# Designing an antibody Fv against a Pseudonocardia universal stress protein

Target sequence: MTETRDIRDRVGVLVGVDGSEPSKSALRWAVRYAKAIGETVHAVIAWERPTIFGLEVPVGVDVDFAADALTVLTNTVDATLGPNPEVKIRTSVFEGHPALVLVREARGADILAVGNRGRSTVFAITLGSVSLHCVSHAPCPVVVARKAQE

Starting Fv: VH: QVQLVQSGGGVVQPRRSLRLSCAASGFTFSDTDMHWVRQAPGKGLEWVAVIEDWWDYEYYADSVKGRFTVSRDNSKNTLYLQMNSLRAEDTSVYYCARDRESDSGIYHDLSELDTWGQGTLVTVSS VL: QPVLTQPPSASGSPGQRVTISCSGSSSNTGFLGVNWYQQLPGTAPKLLIYSNNKRPSGVPDRFSGSKSGTSASLAISGLQSEDEAVYYCAATDSSSRNILVFGGGTKLTVL

Structure prediction before any mutation:
Amino acid sequence: MTETRDIRDRVGVLVGVDGSEPSKSALRWAVRYAKAIGETVHAVIAWERPTIFGLEVPVGVDVDFAADALTVLTNTVDATLGPNPEVKIRTSVFEGHPALVLVREARGADILAVGNRGRSTVFAITLGSVSLHCVSHAPCPVVVARKAQE
Amino acid sequence: QVQLVQSGGGVVQPRRSLRLSCAASGFTFSDTDMHWVRQAPGKGLEWVAVIEDWWDYEYYADSVKGRFTVSRDNSKNTLYLQMNSLRAEDTSVYYCARDRESDSGIYHDLSELDTWGQGTLVTVSS
Amino acid sequence: QPVLTQPPSASGSPGQRVTISCSGSSSNTGFLGVNWYQQLPGTAPKLLIYSNNKRPSGVPDRFSGSKSGTSASLAISGLQSEDEAVYYCAATDSSSRNILVFGGGTKLTVL
């Protein structure tokens, strides 16, 4: 009897989303690519507790970070792709550092798409820390999408 | 019209095996994620496993990982749970359940079990 | 381990409004899409509320759900004798690869 395992031949096209314009560009690219190769898109957002002075947000803060992340993901998918995209889209919310979550989830993916910067990056010409980590460590090809220069 | 009809339960000795079946009708079985949930006598619900529609990815609760295998046969519209190395704590009513269908091509990885089978009792005792 | 905590019992008289709470431990911020299931005596569970506050077709509007911060609530207005059941909250745990977690259940007695 074979042991129980998570058997995956492929995951399709994985895309990291944070609601930024570069991440929307990554999502659009991912859909075009997935459609061309007959695959699904897996749109992922990661959330983590913010820290203050190196400590997690104190007890008594009534903020639902996971629900906020889901709202950003859902709004980004809806705003970018509309209600009936031509490919199947799976959406997932994970707790963790975005760079680590994306590298972990990219195991078995055909390709990982990310924006060139996230919400905290003010310069569009440089890679954000998440994108740089994914390019360096992802176990699959990585596409880095830019916001249109206009 | 959506129906899940279960079979395959019974009394079994520890360390033996048993396979549960869940026959589906009234929906497109191959497009649907399917789950197993169990309930020990007098206790609450415990999620056991899921098999996804697209790639047949399988996820398991830690309590059954390595011992149970979920599978499906889309030609027979049937979901299976193979239970190996059974223990007394596996004694439960086992339910199969269907994840809620999406109205669009956007599929949230949020388990929302909208249809349940009637349940099948598995008793593990000497 | 993340858990969803429910009171073990609740009661109300016919026509009254009853609420059943569902709260997580300090990690409740990782739970998504709170669902509520009704289990009538001797039957399989039935989906009552999904995605915090949405009702499947066929569920009366006197059943309502809400989520605020780390807490979720099921409200049943116009309580009827057939509402006597065990009610489970459930949510997807985003920290554990989106597995489904059930609360311990609340046995509702209609007086």

The site on this universal stress protein centred on the strand around R90. Heavy-chain CDR-H3 paired with the backbone of target I89 and T91, while acidic heavy-chain residues formed salt bridges with target K88 and R90. The light chain reached target W47, V93 and E95.

All structures and binding effects here were computed, not measured. Numbering is sequential along each chain, and the parent is the best design so far.

## Heavy-chain G105N and light-chain S94T

This variant was predicted to bind far more strongly than the starting design. Heavy-chain N105 kept glycine's backbone pairing with target I89, added a hydrogen bond to the P85 backbone, and packed against P85, V87 and K88. Light-chain T94 retained serine's hydrogen bonds to target W47 and E95 and, with its extra methyl group, reached V93 and F94. Neither change was tested alone, and both were carried forward.

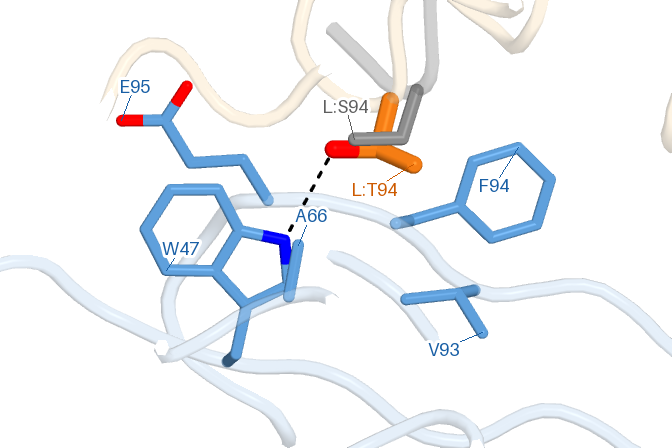
Light-chain S94T, with the old side chain gray, the new one orange, and target W47, V93, F94 and E95 blue. Each close-up shows one of several predicted models, with close polar atoms joined by dashes; the text goes by what most predictions agree on, which may be fewer bonds.

## Heavy-chain W55E

For W55E, predicted affinity declined sharply. The tryptophan had rested against target R10 and hydrogen-bonded to it through its own backbone. The variant could not be placed reliably, suggesting that a potential charge pair was no substitute for a broad aromatic surface.

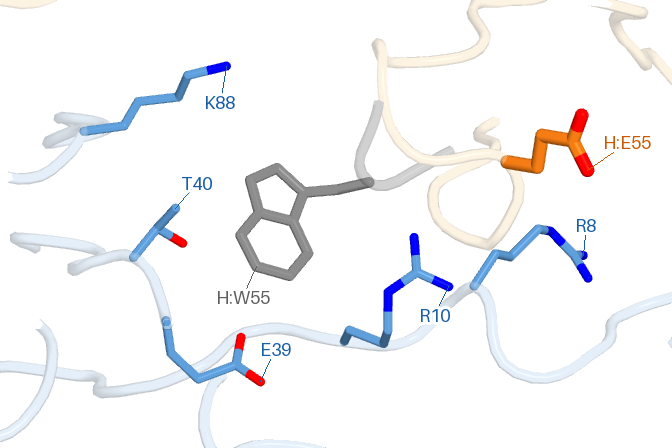
Heavy-chain W55E laid onto the parent's pose, near target R8, R10, E39 and T40.

## Heavy-chain L110A

The L110A variant bound much worse in the model. Leucine had only grazed target L70, which hardly explains why alanine left no dependable binding geometry. Its bulk may have supported the shape of CDR-H3.

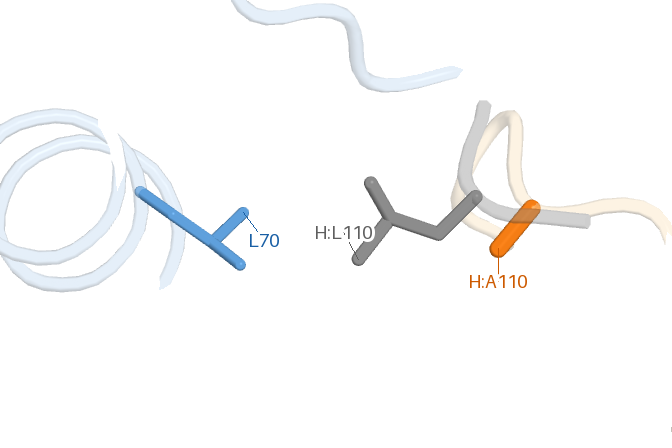
Heavy-chain L110A beside target L70.

## Light-chain N98L

Binding was computed for N98L, which hurt it greatly. Asparagine had hydrogen-bonded to the target V93 backbone and touched F94, whereas the variant's position was uncertain. Leucine is similar in size but cannot make that bond, so polarity probably mattered.

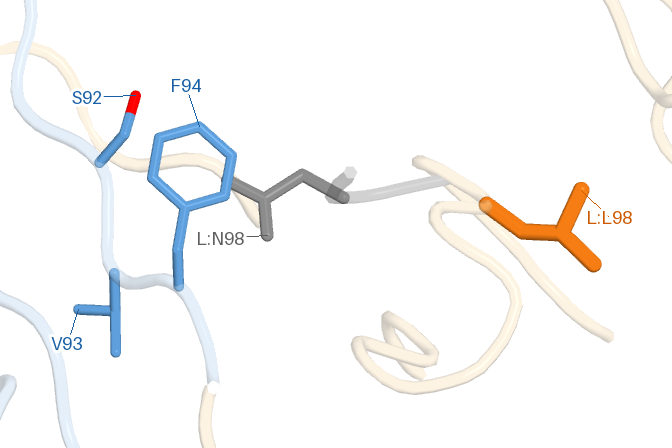
Light-chain N98L laid onto the parent's pose, near target S92, V93 and F94.

## Heavy-chain N105D

Under N105D, predicted binding was far worse, and no convincing complex emerged. Asparagine's amide can donate a hydrogen bond to the backbone carbonyl of target P85. Aspartate has nearly the same shape, but would presumably face that oxygen with a negative charge and no donor.

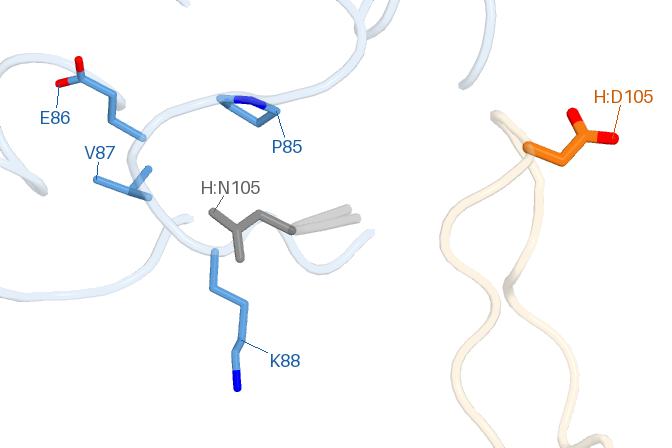
Heavy-chain N105D superimposed on the parent's pose, near target P85, E86, V87 and K88.

## Light-chain R97Q

The R97Q variant was expected to bind far less strongly than the parent. Arginine had formed a salt bridge with target E105, despite lying near the positive R104 and R107. Neutral glutamine gave no trustworthy arrangement, so that attraction may have outweighed the repulsion.

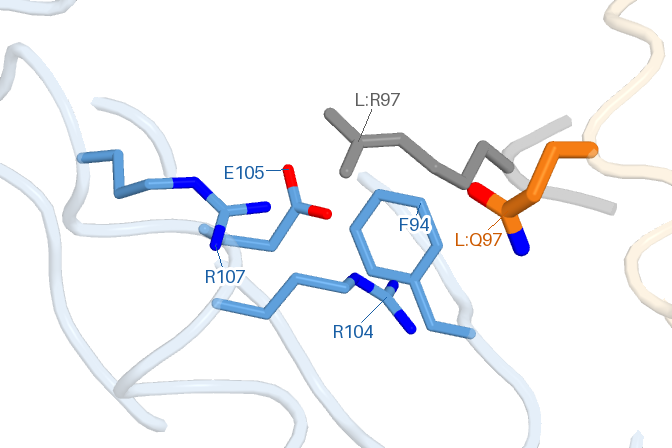
Light-chain R97Q laid onto the parent's pose, near target R104, E105 and R107.

## Heavy-chain I106N

For I106N, computed affinity fell steeply. Isoleucine had covered a hydrophobic patch formed by target V77, P85 and I89. The variant lacked a reliable placement, plausibly because burying a polar amide there would be costly.

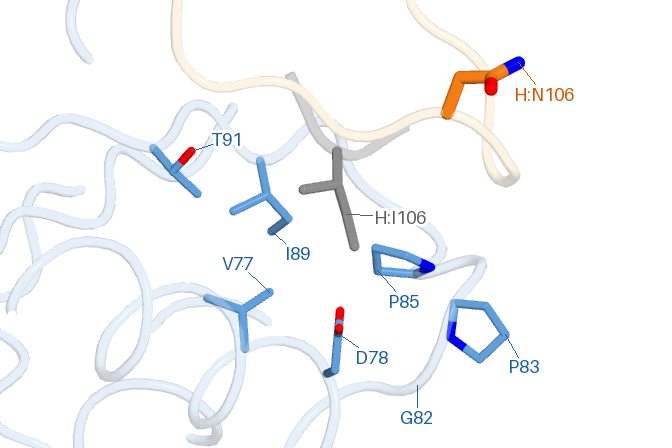
Heavy-chain I106N superimposed on the parent's pose, near target V77, P85 and I89.

## Light-chain S95H

The S95H variant was predicted to bind worse. Serine had sat against target E95, and histidine kept that contact while adding a hydrogen bond to it. These contacts did not explain the decline: an added bond need not bring a net gain.

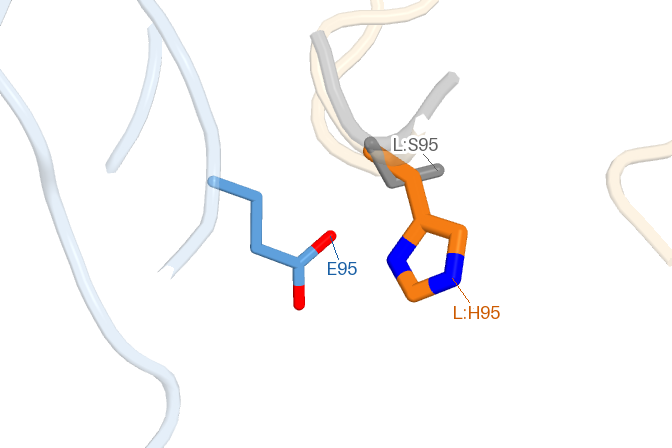
Light-chain S95H beside target E95.

## Heavy-chain E52W

Binding was modelled for E52W, which helped it, and this design became the parent. Glutamate's salt bridge with target R90 gave way to tryptophan packing against the same residue. An aromatic face can suit arginine's flat, charged group, and heavy-chain D33 and D53 still offered countercharges. Elsewhere, heavy-chain D31 gained a salt bridge with target K88, while heavy-chain I106 lost contact with target I89, so the effect may not have been purely local.

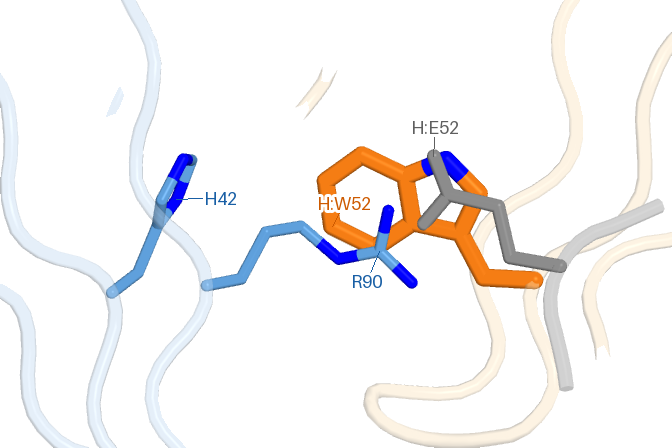
Heavy-chain E52W beside target H42 and R90.

## Light-chain T29R and N98D

Under T29R with N98D, predicted binding was worse. Position 29 exchanged a hydrogen bond to target R49 for a glancing contact with W47. Position 98 lost its hold on target V93 and F94, possibly because aspartate lacks the amide donor. Either change could have been responsible.

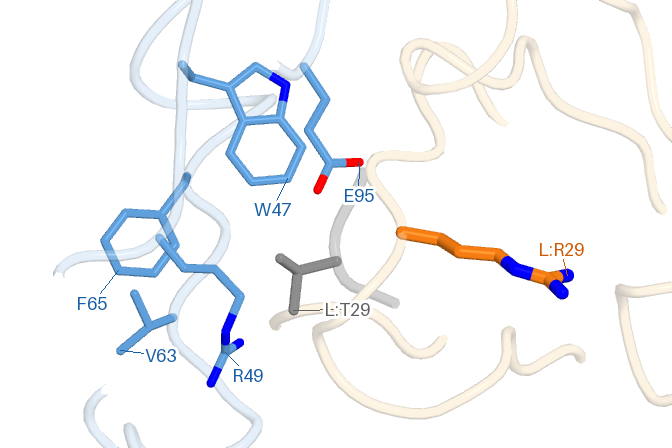
Light-chain T29R near target W47, R49, V63 and F65.

## Heavy-chain Y107D and light-chain G30E

In the model, this variant bound far less strongly than the parent and could not be positioned with confidence. Heavy-chain Y107 had lain against target K88 and paired with the I89 and T91 backbone. Light-chain G30 had only brushed target W47, R49 and A66, where glutamate might not have fitted. This design could not separate the two effects.

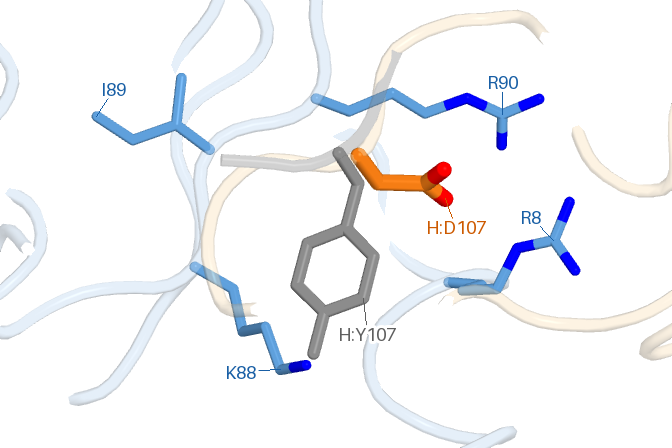
Heavy-chain Y107D near target R8, K88, I89 and R90.

## Heavy-chain N105D, with W52 present

For N105D on the newer parent, predicted affinity dropped greatly. Aspartate kept the backbone pairing with target I89 and contact with P85 and V87, but lost the hydrogen bonds to N84 and P85 and the packing against K88. This again pointed to a need for the neutral amide.

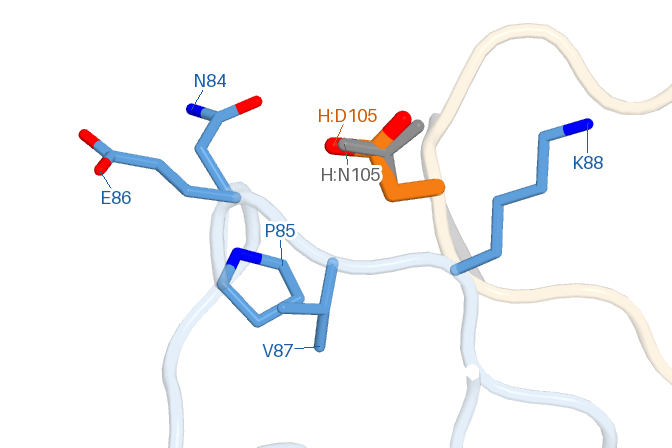
Heavy-chain N105D near target N84, P85, V87 and K88.

## Heavy-chain Y107D

The variant with Y107D alone was computed to bind worse. Backbone pairing with target I89 and T91 survived, but target K88 lost both the tyrosine contact and its salt bridge with heavy-chain D31. The milder decline suggested that light-chain G30E had added to the earlier loss.

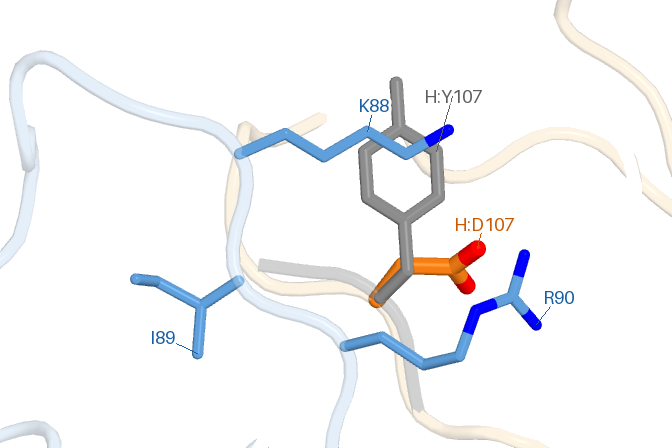
Heavy-chain Y107D beside target K88, I89 and R90.

## Heavy-chain Y107K

The Y107K change helped predicted binding and was carried forward. Like aspartate, lysine kept the backbone pairing and gave up packing against target K88, so losing the ring could not alone explain the Y107D result. No new contact accounted for the gain. Lysine may have better suited the binder's own acidic loops.

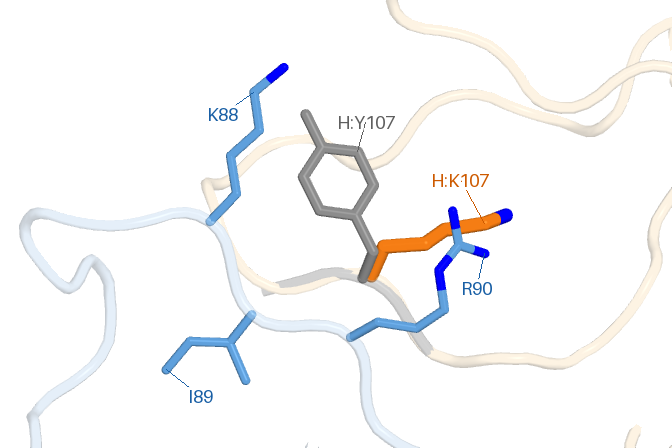
Heavy-chain Y107K beside target K88, I89 and R90.

## Heavy-chain D53L

Under D53L, modelled binding was worse. Leucine still touched target R90 but could not reproduce aspartate's salt bridge. Heavy-chain D109 gained a bridge to that arginine, and heavy-chain W55 traded target V11 for T40 and R90, apparently without making up the loss.

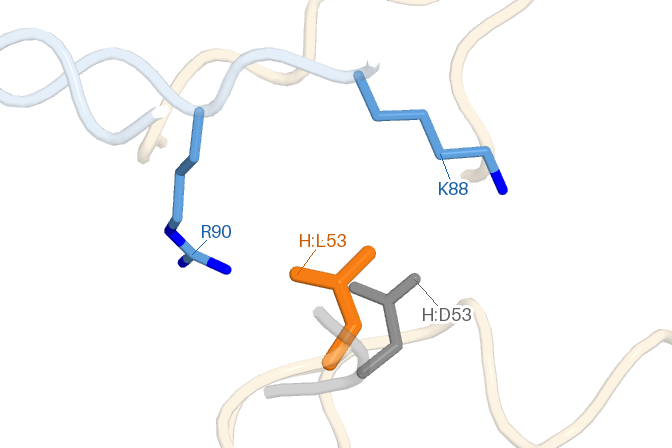
Heavy-chain D53L beside target K88 and R90.

## The resulting design

The best design combined heavy-chain E52W, G105N and Y107K with light-chain S94T. It was predicted to bind far better than the start, with a confidently modelled interface.

Final Fv: VH: QVQLVQSGGGVVQPRRSLRLSCAASGFTFSDTDMHWVRQAPGKGLEWVAVIWDWWDYEYYADSVKGRFTVSRDNSKNTLYLQMNSLRAEDTSVYYCARDRESDSNIKHDLSELDTWGQGTLVTVSS VL: QPVLTQPPSASGSPGQRVTISCSGSSSNTGFLGVNWYQQLPGTAPKLLIYSNNKRPSGVPDRFSGSKSGTSASLAISGLQSEDEAVYYCAATDTSSRNILVFGGGTKLTVL

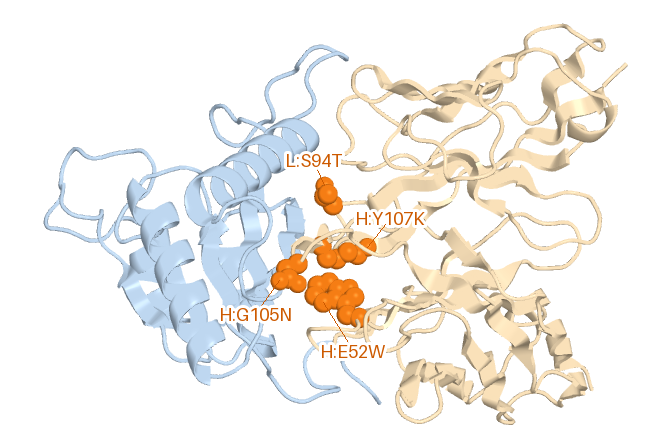
The final complex, with the target pale blue, the binder pale orange and the changed side chains as orange spheres.

## What this target wants from a binder

The predictions favored a heavy-chain CDR-H3 paired with the backbone of target I89 and T91, with an amide at 105, hydrophobic side chains at 106 and 110, and lysine over tyrosine or aspartate at 107. Around target R90, they favored a mixture of aromatic packing from heavy-chain W52 and negative charge from D33 and D53, with a large aromatic kept at heavy-chain 55.

On the light chain, they favored the N98 amide against the target V93 backbone and a positive R97 near target E105. Light-chain T94 fitted beside target W47 and V93, though its own contribution was never isolated.

The predictions argued against acids at heavy-chain 55, 105 and 107, leucine in place of heavy-chain D53 or light-chain N98, histidine at light-chain 95, and trimming heavy-chain L110 merely because it made little contact.